Designing a minibinder against Bacteroidales ferritin A

The target is ferritin A from Bacteroidales: MDKRIENAMNELINTEIWSTGLYLSLQVYFEDERLPILSSWLNSQAQDNMNKVYQMMNRICHDGGCVVINEMKRDTHEWTTPLNALNELLEHEQYISRQVNTFLILCWNVSMSFHSFISGLYADRIYVSTAFMELLRILAKENERKLPYF

The starting design is a three-helix minibinder of 94 residues: PTQFDVVVDLARPRLAAGDDPAELSREVDDAYERGQAKLQRERRTLEALLAHADELTDEQVAFLEFHLSRVGKAEDLLEDAYEALQRIIREAQQ

Backbone model:
């Protein structure tokens, strides 16, 4: 398989593994802060992240590439408020969206087969998460003293 | 739980904590308009490509139709979240 695509897919795989760890940590934090709906949603997103990891790993293997899983440093994350935690979630979601868009541009120039694979795998993020993120930004703008949960 | 269940759950405590409902309503309108504009731009692109379907393979048409379907799902979710949020905000204004 093309080495540029292999490298970018391995980067995205490792990002999604990191995201899974982050979302599980946020899930525990938000459960402790008595926000169980957000906690449950994060659990579902962590599962979706790993499903993407498995599909990308399978594609690399079928195309004769090599999957590289990086060392994961322990996350000593310390969120002081629910708003602080929510802002980190939003920043991470924006980071993944930029990484996926950059990879789609590479795929467009190198291989339409991989472009179709990645855009199909991330279609809901491209469309559904965009709408969701616009609404979540509003909720992240207020200081802690105005929200009993933030 | 869906994305808009999360949004609805987060909006209630903001209003209970004393957020100005009129300002929150304007921010929700702006976010909805931005989200809708992005989704409609994607829809227009996909529809323009499908207008040339006689020049496309069956696989290419299926790809475009799949993405158009996912845009439609996102539009419905955004509208549902918007309506739920504005309903909650109106209740806080009464």
């Amino acid at each position: 398989m093309d080495k540029r695509i292999e490298n970018a897919m391995n980067e995205l795989i490792n990002t999604e593994i990191w995201s899974t760890g982050l979302y599980l940590s946020l899930q525990v934090y938000f459960e402790d802060e008595r926000l169980p709906i957000l906690s449950s949603w994060l659990n579902s997103q962590a599962q979706d992240n790993m499903n993407k990891v498995y599909q990308m790993m399978n594609r690399i293997c079928h195309d004769g590439g090599c999957v590289v899983i990086n060392e994961m440093k322990r996350d000593t994350h310390e969120w002081t408020t629910p708003l602080n935690a929510l802002n980190e979630l939003l920043e991470h979601e924006q980071y993944i969206s930029r990484q996926v868009n950059t990879f789609l541009i590479l795929c467009w120039n190198v291989s339409m087969s991989f472009h179709s694979f990645i855009s199909g795998l991330y279609a809901d993020r491209i469309y559904v998460s965009t709408a969701f993120m616009e609404l979540l930004r509003i909720l992240a703008k207020e200081n802690e003293r105005k929200l009993p949960y933030f | 739980p869906t994305q808009f269940d999360v949004v609805v759950d987060l909006a209630r405590p903001r209003l209970a904590a004393g957020d100005d409902p009129a300002e929150l309503s304007r921010e929700v309108d702006d976010a909805y308009e931005r989200g809708q504009a992005k989704l409609q731009r994607e829809r227009r692109t996909l529809e323009a490509l499908l207008a040339h379907a006689d020049e496309l393979t069956d696989e290419q048409v299926a790809f475009l139709e799949f993405h158009l379907s996912r845009v439609g799902k996102a539009e419905d979710l955004l509208e549902d979240a918007y309506e739920a949020l504005q309903r909650i905000i109106r209740e806080a204004q009464q």

The site is mostly helical. Binder helix 1 lies against the target's hydrophobic Ile37, Leu38, Trp41, Phe132, Leu135 and Leu139. Helix 2 runs past target Tyr127, Glu134 and Ile138, and helix 3 follows the target from Ser116 through Asp124 to Leu135. All structures and outcomes here are computed, and none has been measured. Each variant is made from the best design so far, called the template, and compared with it.

1. Q: Is the variant with Q3M, E27F and R70A predicted to improve on the template? A: Yes, an improvement, and it becomes the template. In binder helix 1, Met3 keeps the glutamine's contacts with target Trp41 and Phe132 and adds Leu136, a hydrophobic setting that plausibly suits methionine. Binder Phe27 still meets target Ile138 but removes a negative charge near Glu142. Binder Ala70 stays on target Tyr127, giving up Ala123 and a salt bridge to Asp124, while binder Arg14 loses its bridge to Glu142. No single replacement can be credited.

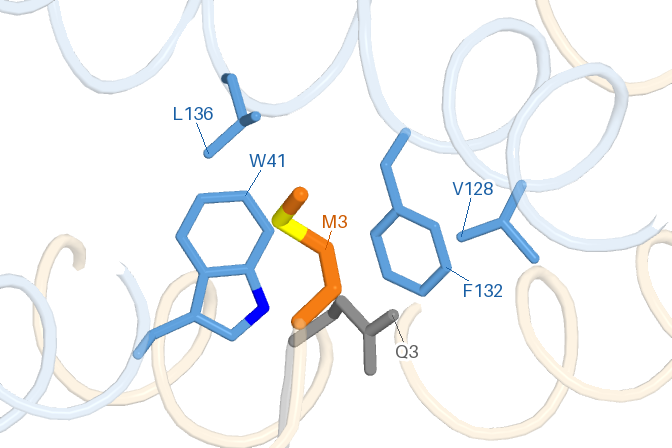
Q3M is shown with the old side chain gray, the new one orange, and target Trp41, Val128, Phe132 and Leu136 blue. Dashes in these pictures mark polar contacts in a single prediction; the discussion ignores those that don't recur across predictions.

2. Q: What is the predicted effect of P1S and R14Q on binding? A: Strongly negative. In the template, binder Pro1 rests on target Ser40 and Trp41, while binder Arg14 lies against Leu139 and hydrogen-bonds to Asn143 and the Ile138 backbone. The variant cannot be placed reliably. A shorter glutamine may miss those bonds, though losing the proline could also matter.

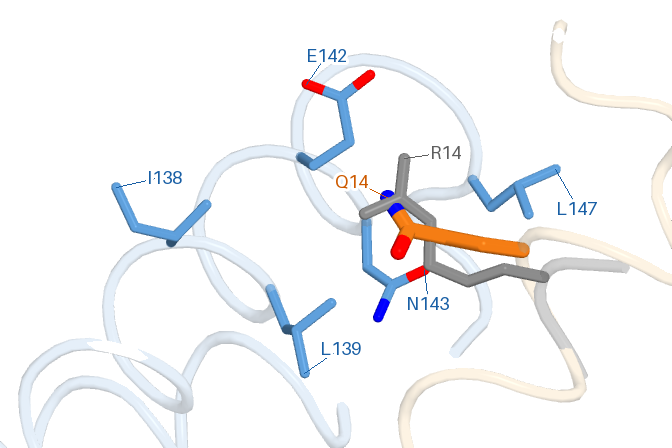
R14Q is shown with target Ile138, Leu139, Glu142 and Asn143.

3. Q: Do R34G, F66Y and L85E improve the modelled fit at the interface? A: No, predicted binding worsens sharply, and no dependable binding position emerges. The template's Arg34 forms a salt bridge with target Glu134, its Phe66 meets Ser119 and Ala123, and its Leu85 touches Leu135. Glycine cannot keep the bridge and may loosen helix 2, while glutamate seems a poor partner for leucine.

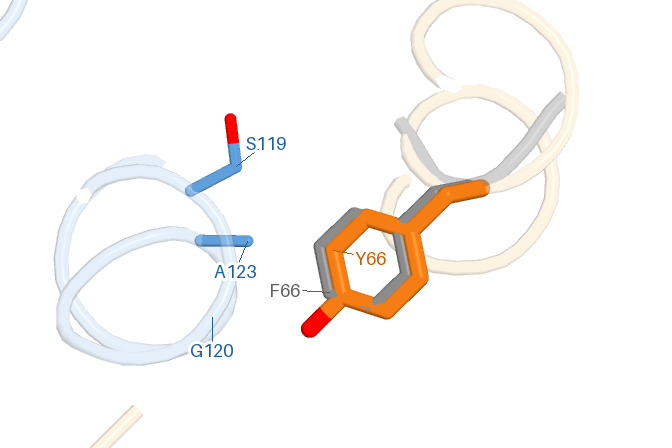
F66Y, with the variant laid onto the template's pose, is shown beside target Ser119, Gly120 and Ala123.

4. Q: Is the variant with R34Q and L85K expected to improve on the template? A: No, a large step backward, with its placement left uncertain. Neutral glutamine cannot reproduce binder Arg34's salt bridge to target Glu134, and lysine puts a charge where binder Leu85 met target Leu135. Either change could be responsible.

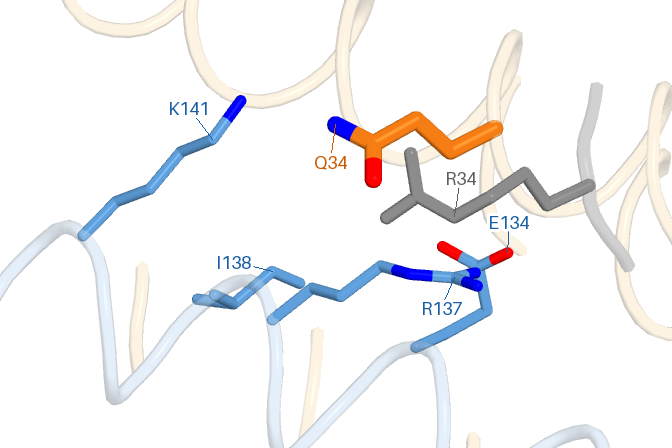
R34Q is shown with target Glu134, Arg137, Ile138 and Lys141.

5. Q: What is the computed effect of Q60T on binding? A: Strongly negative. Binder Gln60, in helix 3, lies against target Trp108 and Met112, whereas the variant finds no convincing position. Threonine is shorter and branches near the backbone, so it may lose that reach or unsettle the helix.

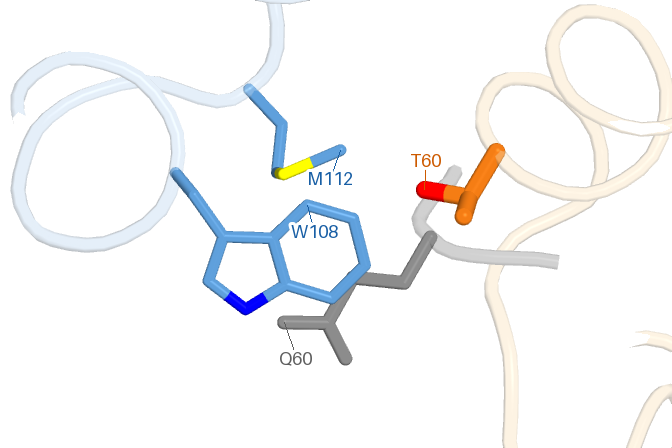
Q60T is shown with target Trp108 and Met112.

6. Q: Do F4Y and D9K improve modelled complementarity? A: No, predicted binding worsens greatly. In binder helix 1, Phe4 only grazes target Phe132, and Asp9 rests on target Ile37. The replacements add a hydroxyl and reverse a charge, and the resulting complex is too uncertain to interpret. The old contacts do not explain so large a loss.

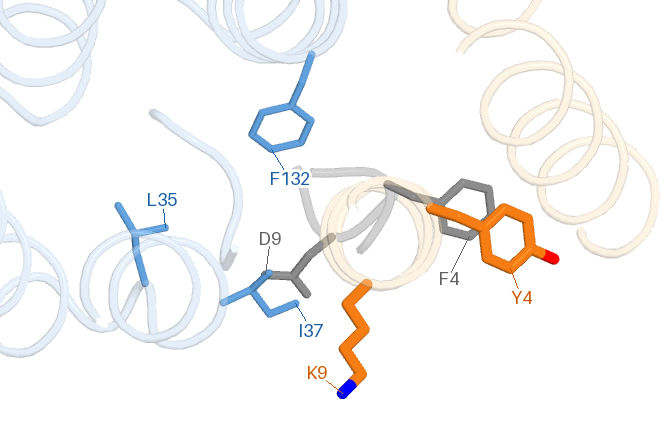
D9K and F4Y are shown with target Leu35, Ile37 and Phe132.

7. Q: Is the L10R variant predicted to improve on the template? A: No, a large step backward. Binder Leu10 nestles against target Leu139 and Phe150, and with arginine there the binder has no trustworthy placement. This hydrophobic patch probably cannot accommodate a long, charged side chain.

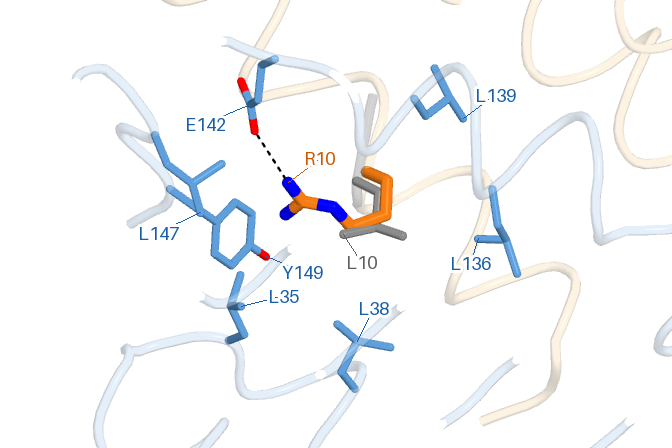
L10R is shown with target residues including Leu35, Leu38, Leu136 and Leu139.

8. Q: What is the predicted effect of L77R on binding? A: Neutral, so the template stays. Binder Leu77, in helix 3, touches target Phe132. Arginine keeps that contact, adds Val128 and forms a salt bridge with Asp124. Its hydrocarbon stem may stand in for leucine, with the bridge merely repaying the cost of drawing a charge out of water.

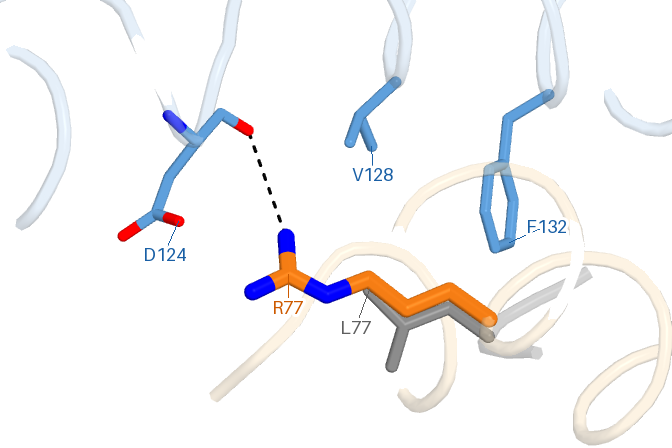
L77R is shown with target Asp124, Val128 and Phe132.

9. Q: Does T45R improve the modelled interface? A: Yes, predicted binding improves greatly, and this variant becomes the template. Binder Thr45, in helix 2, has no consistent contact with the target, and arginine only brushes target Tyr127. Its longer reach or its charge may help, but so light a touch does not explain the size of the gain.

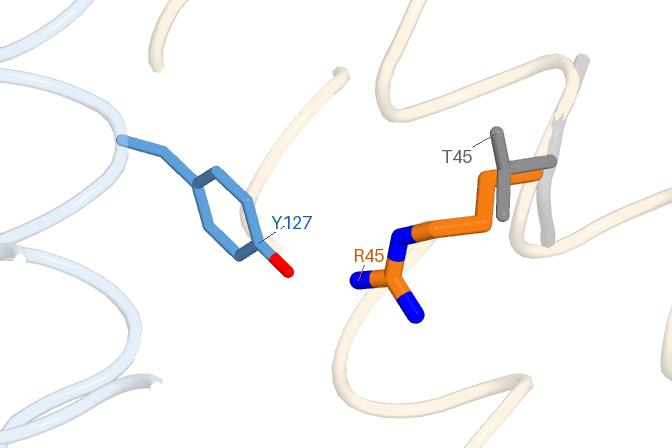
T45R is shown with target Tyr127.

10. Q: Is the variant with E42A, F66Y and L78I expected to improve on the template? A: No, a large step backward. Binder Ala42 still meets target Tyr127, while binder Tyr66 keeps Ser119 and Ala123 but loses Gly120. Binder Ile78 retains target Ala131 but loses leucine's contacts with Phe132 and Leu135. That thinner hydrophobic packing is a plausible cause, although it is not tested alone.

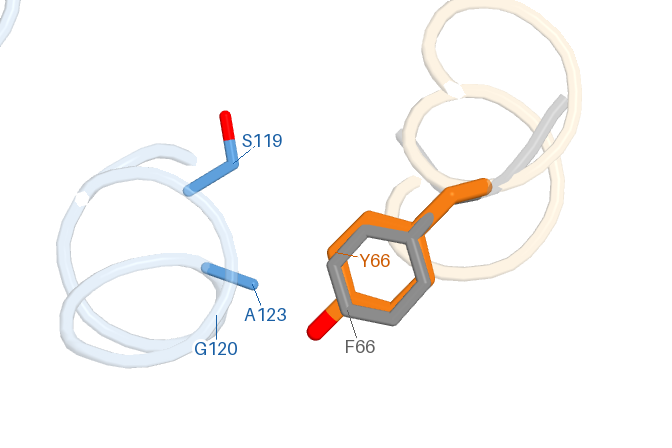
F66Y is shown with target Ser119, Gly120 and Ala123.

11. Q: What is the predicted effect of F27E and F63D on binding? A: Positive, and both enter the template. Binder Phe63 lies on target Ser116 and Ser119, whereas aspartate touches Met112 and hydrogen-bonds to His115 and Ser119, which may suit this polar stretch better. Binder position 27 returns to its original glutamate and now only skims target Ile138. Phe27 thus appears dispensable, though the two effects are not separated.

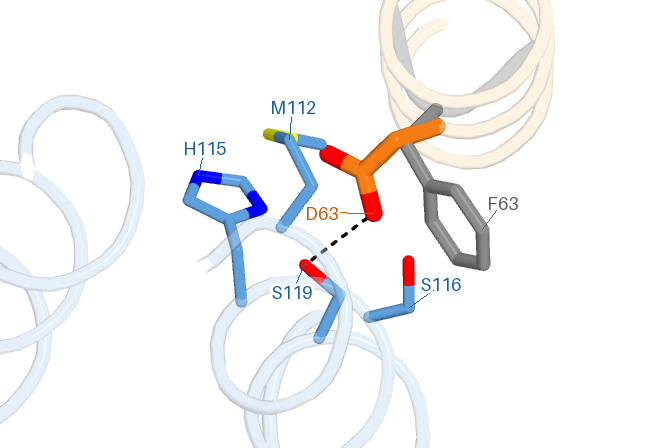
F63D is shown with target Met112, His115, Ser116 and Ser119.

12. Q: Does E59K improve modelled complementarity? A: No, predicted binding is essentially unchanged, and the template stays. Either side chain at binder position 59 rests on target Met112, suggesting that the sign of the charge matters little. Nearby, binder Asp63 trades its hydrogen bond to target Ser119 for bonding with Ser116.

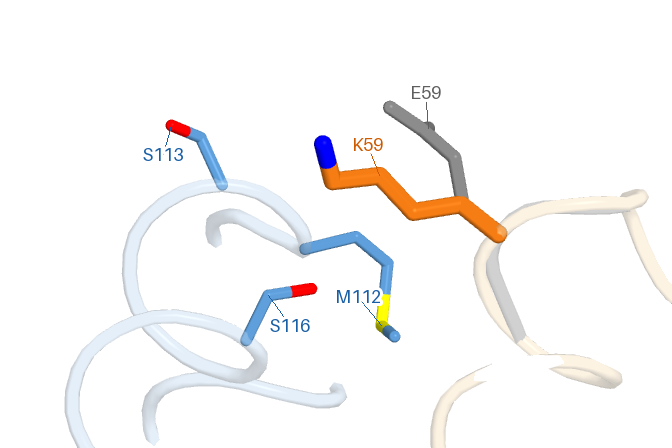
E59K is shown with target Met112, Ser113 and Ser116.

13. Q: Is the variant with E42P and A70K predicted to improve on the template? A: No, roughly equal, and it is not kept. Binder Pro42 preserves the contact with target Tyr127, despite proline's tendency to disrupt helices. Binder Lys70 meets target Ala123, Asp124 and Tyr127 just as alanine does, without gaining a salt bridge. These unchanged partners may explain the even result.

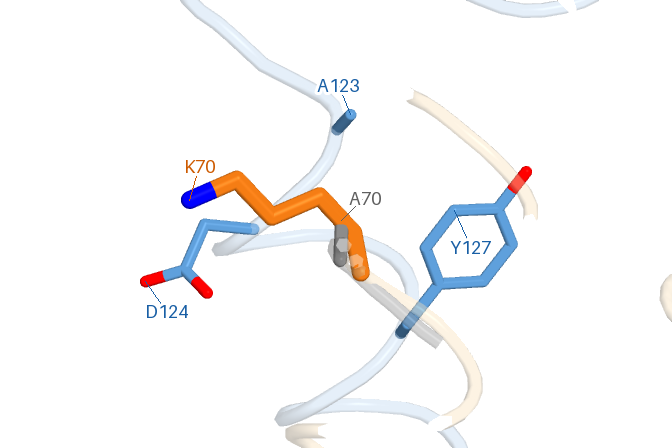
A70K is shown with target Ala123, Asp124 and Tyr127.

14. Q: What is the computed effect of V7I and A74L on binding? A: Strongly negative. Both larger side chains keep the same target partners: Phe132, Leu136 and Leu139 for binder position 7, and Tyr127 and Val128 for position 74. Elsewhere, binder Ala31, Leu39 and Ala70 lose target Ile138, Tyr127 and Ala123, respectively. The added bulk may be wedging the surfaces apart.

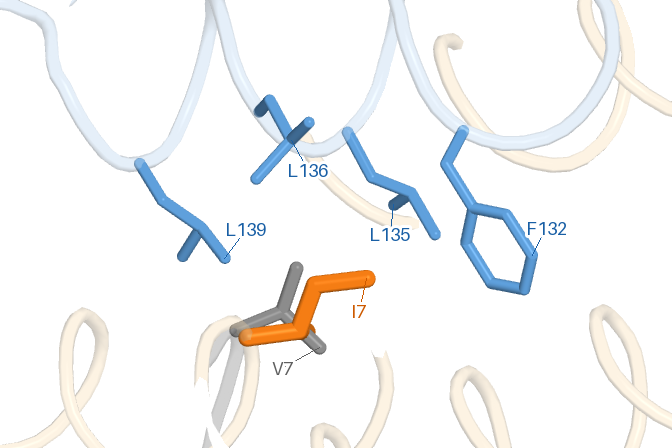
V7I is shown with target Phe132, Leu135, Leu136 and Leu139.

15. Q: Do P1V, M3E and V28G improve the modelled fit? A: No, predicted binding worsens. Binder Val1 keeps target Trp41 but loses target Ser40. Binder Glu3 loses target Leu136 and brings a charge among hydrophobic residues, which is probably unfavorable. Binder Gly28, like valine, only grazes target Leu135 and Ile138, but may weaken helix 2. Binder Leu77 and Leu78 also slip off target Phe132.

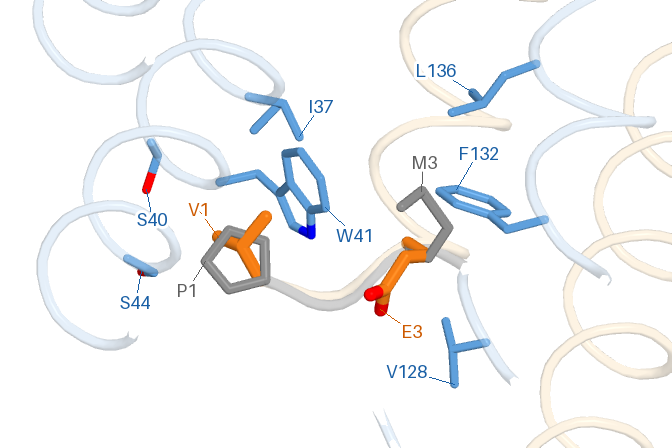
M3E and P1V are shown with target Ser40, Trp41, Val128, Phe132 and Leu136.

16. Q: Is the variant with G18W and V28K expected to improve on the template? A: No, a step backward. In a binder loop, Gly18 brushes target Lys146, whereas tryptophan leans on and hydrogen-bonds to Glu142. Binder position 28 remains at the fringe of target Leu135 and Ile138. Binder Arg14 loses its hydrogen bond to the Ile138 backbone, which may outweigh the new contacts.

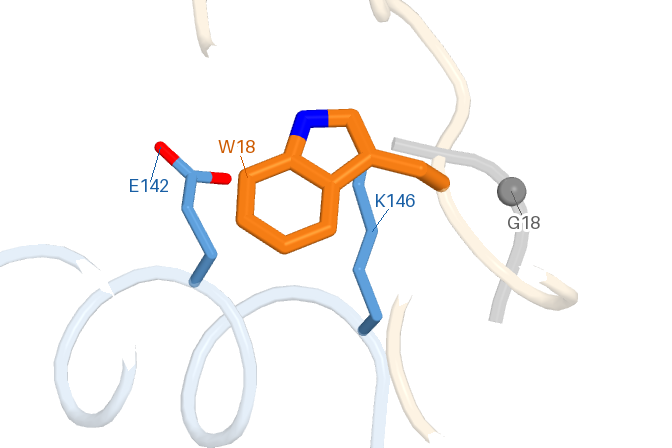
G18W is shown with target Glu142 and Lys146.

17. Q: What is the predicted effect of A17L, E27I and L85A on binding? A: Negative. Binder Ile27 sits more firmly on target Ile138 than glutamate does, but binder Leu17 loses Lys146, and the small Ala85 no longer reaches Leu135 or Leu139. Binder Arg14 also lets go of target Leu139 and the Ile138 backbone. Together these losses probably exceed the gain.

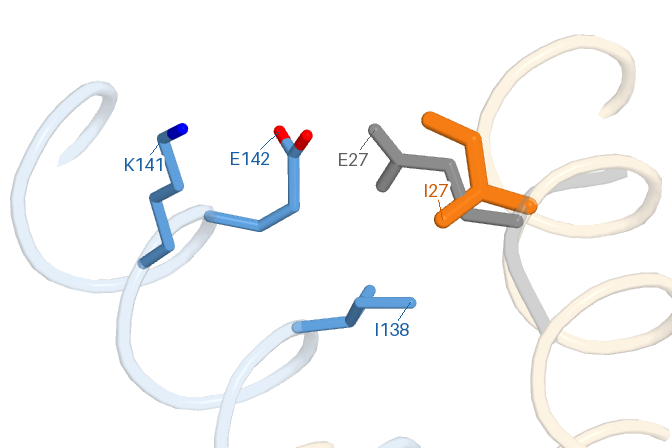
E27I is shown with target Ile138, Lys141 and Glu142.

The best design overall is variant 11, which differs from the start by Q3M, T45R, F63D and R70A. It is predicted to bind far better than the starting design, with a confidently modelled interface.

Its sequence is: PTMFDVVVDLARPRLAAGDDPAELSREVDDAYERGQAKLQRERRRLEALLAHADELTDEQVADLEFHLSAVGKAEDLLEDAYEALQRIIREAQQ

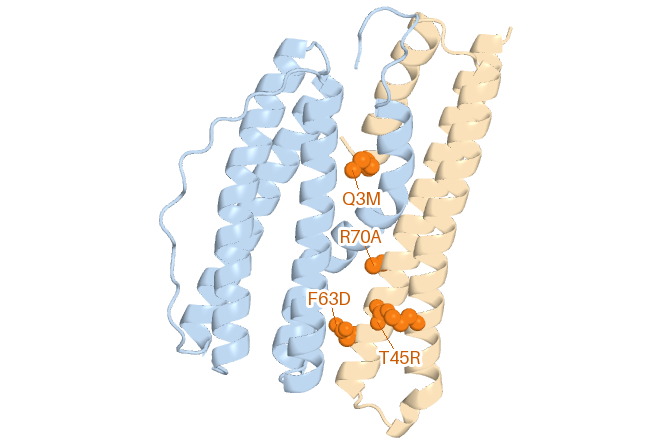
The final complex is shown with the target pale blue, the binder pale orange, and side chains that differ from the start as orange spheres.

The predictions favor a binder that covers the target's hydrophobic strip around Trp41, Phe132, Leu135 and Leu139 with closely fitting nonpolar side chains: binder Met3, Val7, Leu10, Leu78 and Leu85. Around these, they favor binder Arg14 bonding to the target's Ile138 backbone, Arg34 pairing with target Glu134, Gln60 reaching target Trp108 and Met112, and a hydrogen-bond acceptor at binder position 63 facing His115 and Ser119. Near target Tyr127, they favor a small residue at binder position 74 and arginine at 45.

The clearest evidence, from single replacements, supports binder Leu10, Arg45 and Gln60, while positions 59 and 77 tolerate a positive charge. Charge at binder position 10 is predicted to be harmful. Less certainly, the combined replacements argue against charge at positions 3 and 85, extra bulk at 7 and 74, and shortening Arg14, Arg34 or Leu85.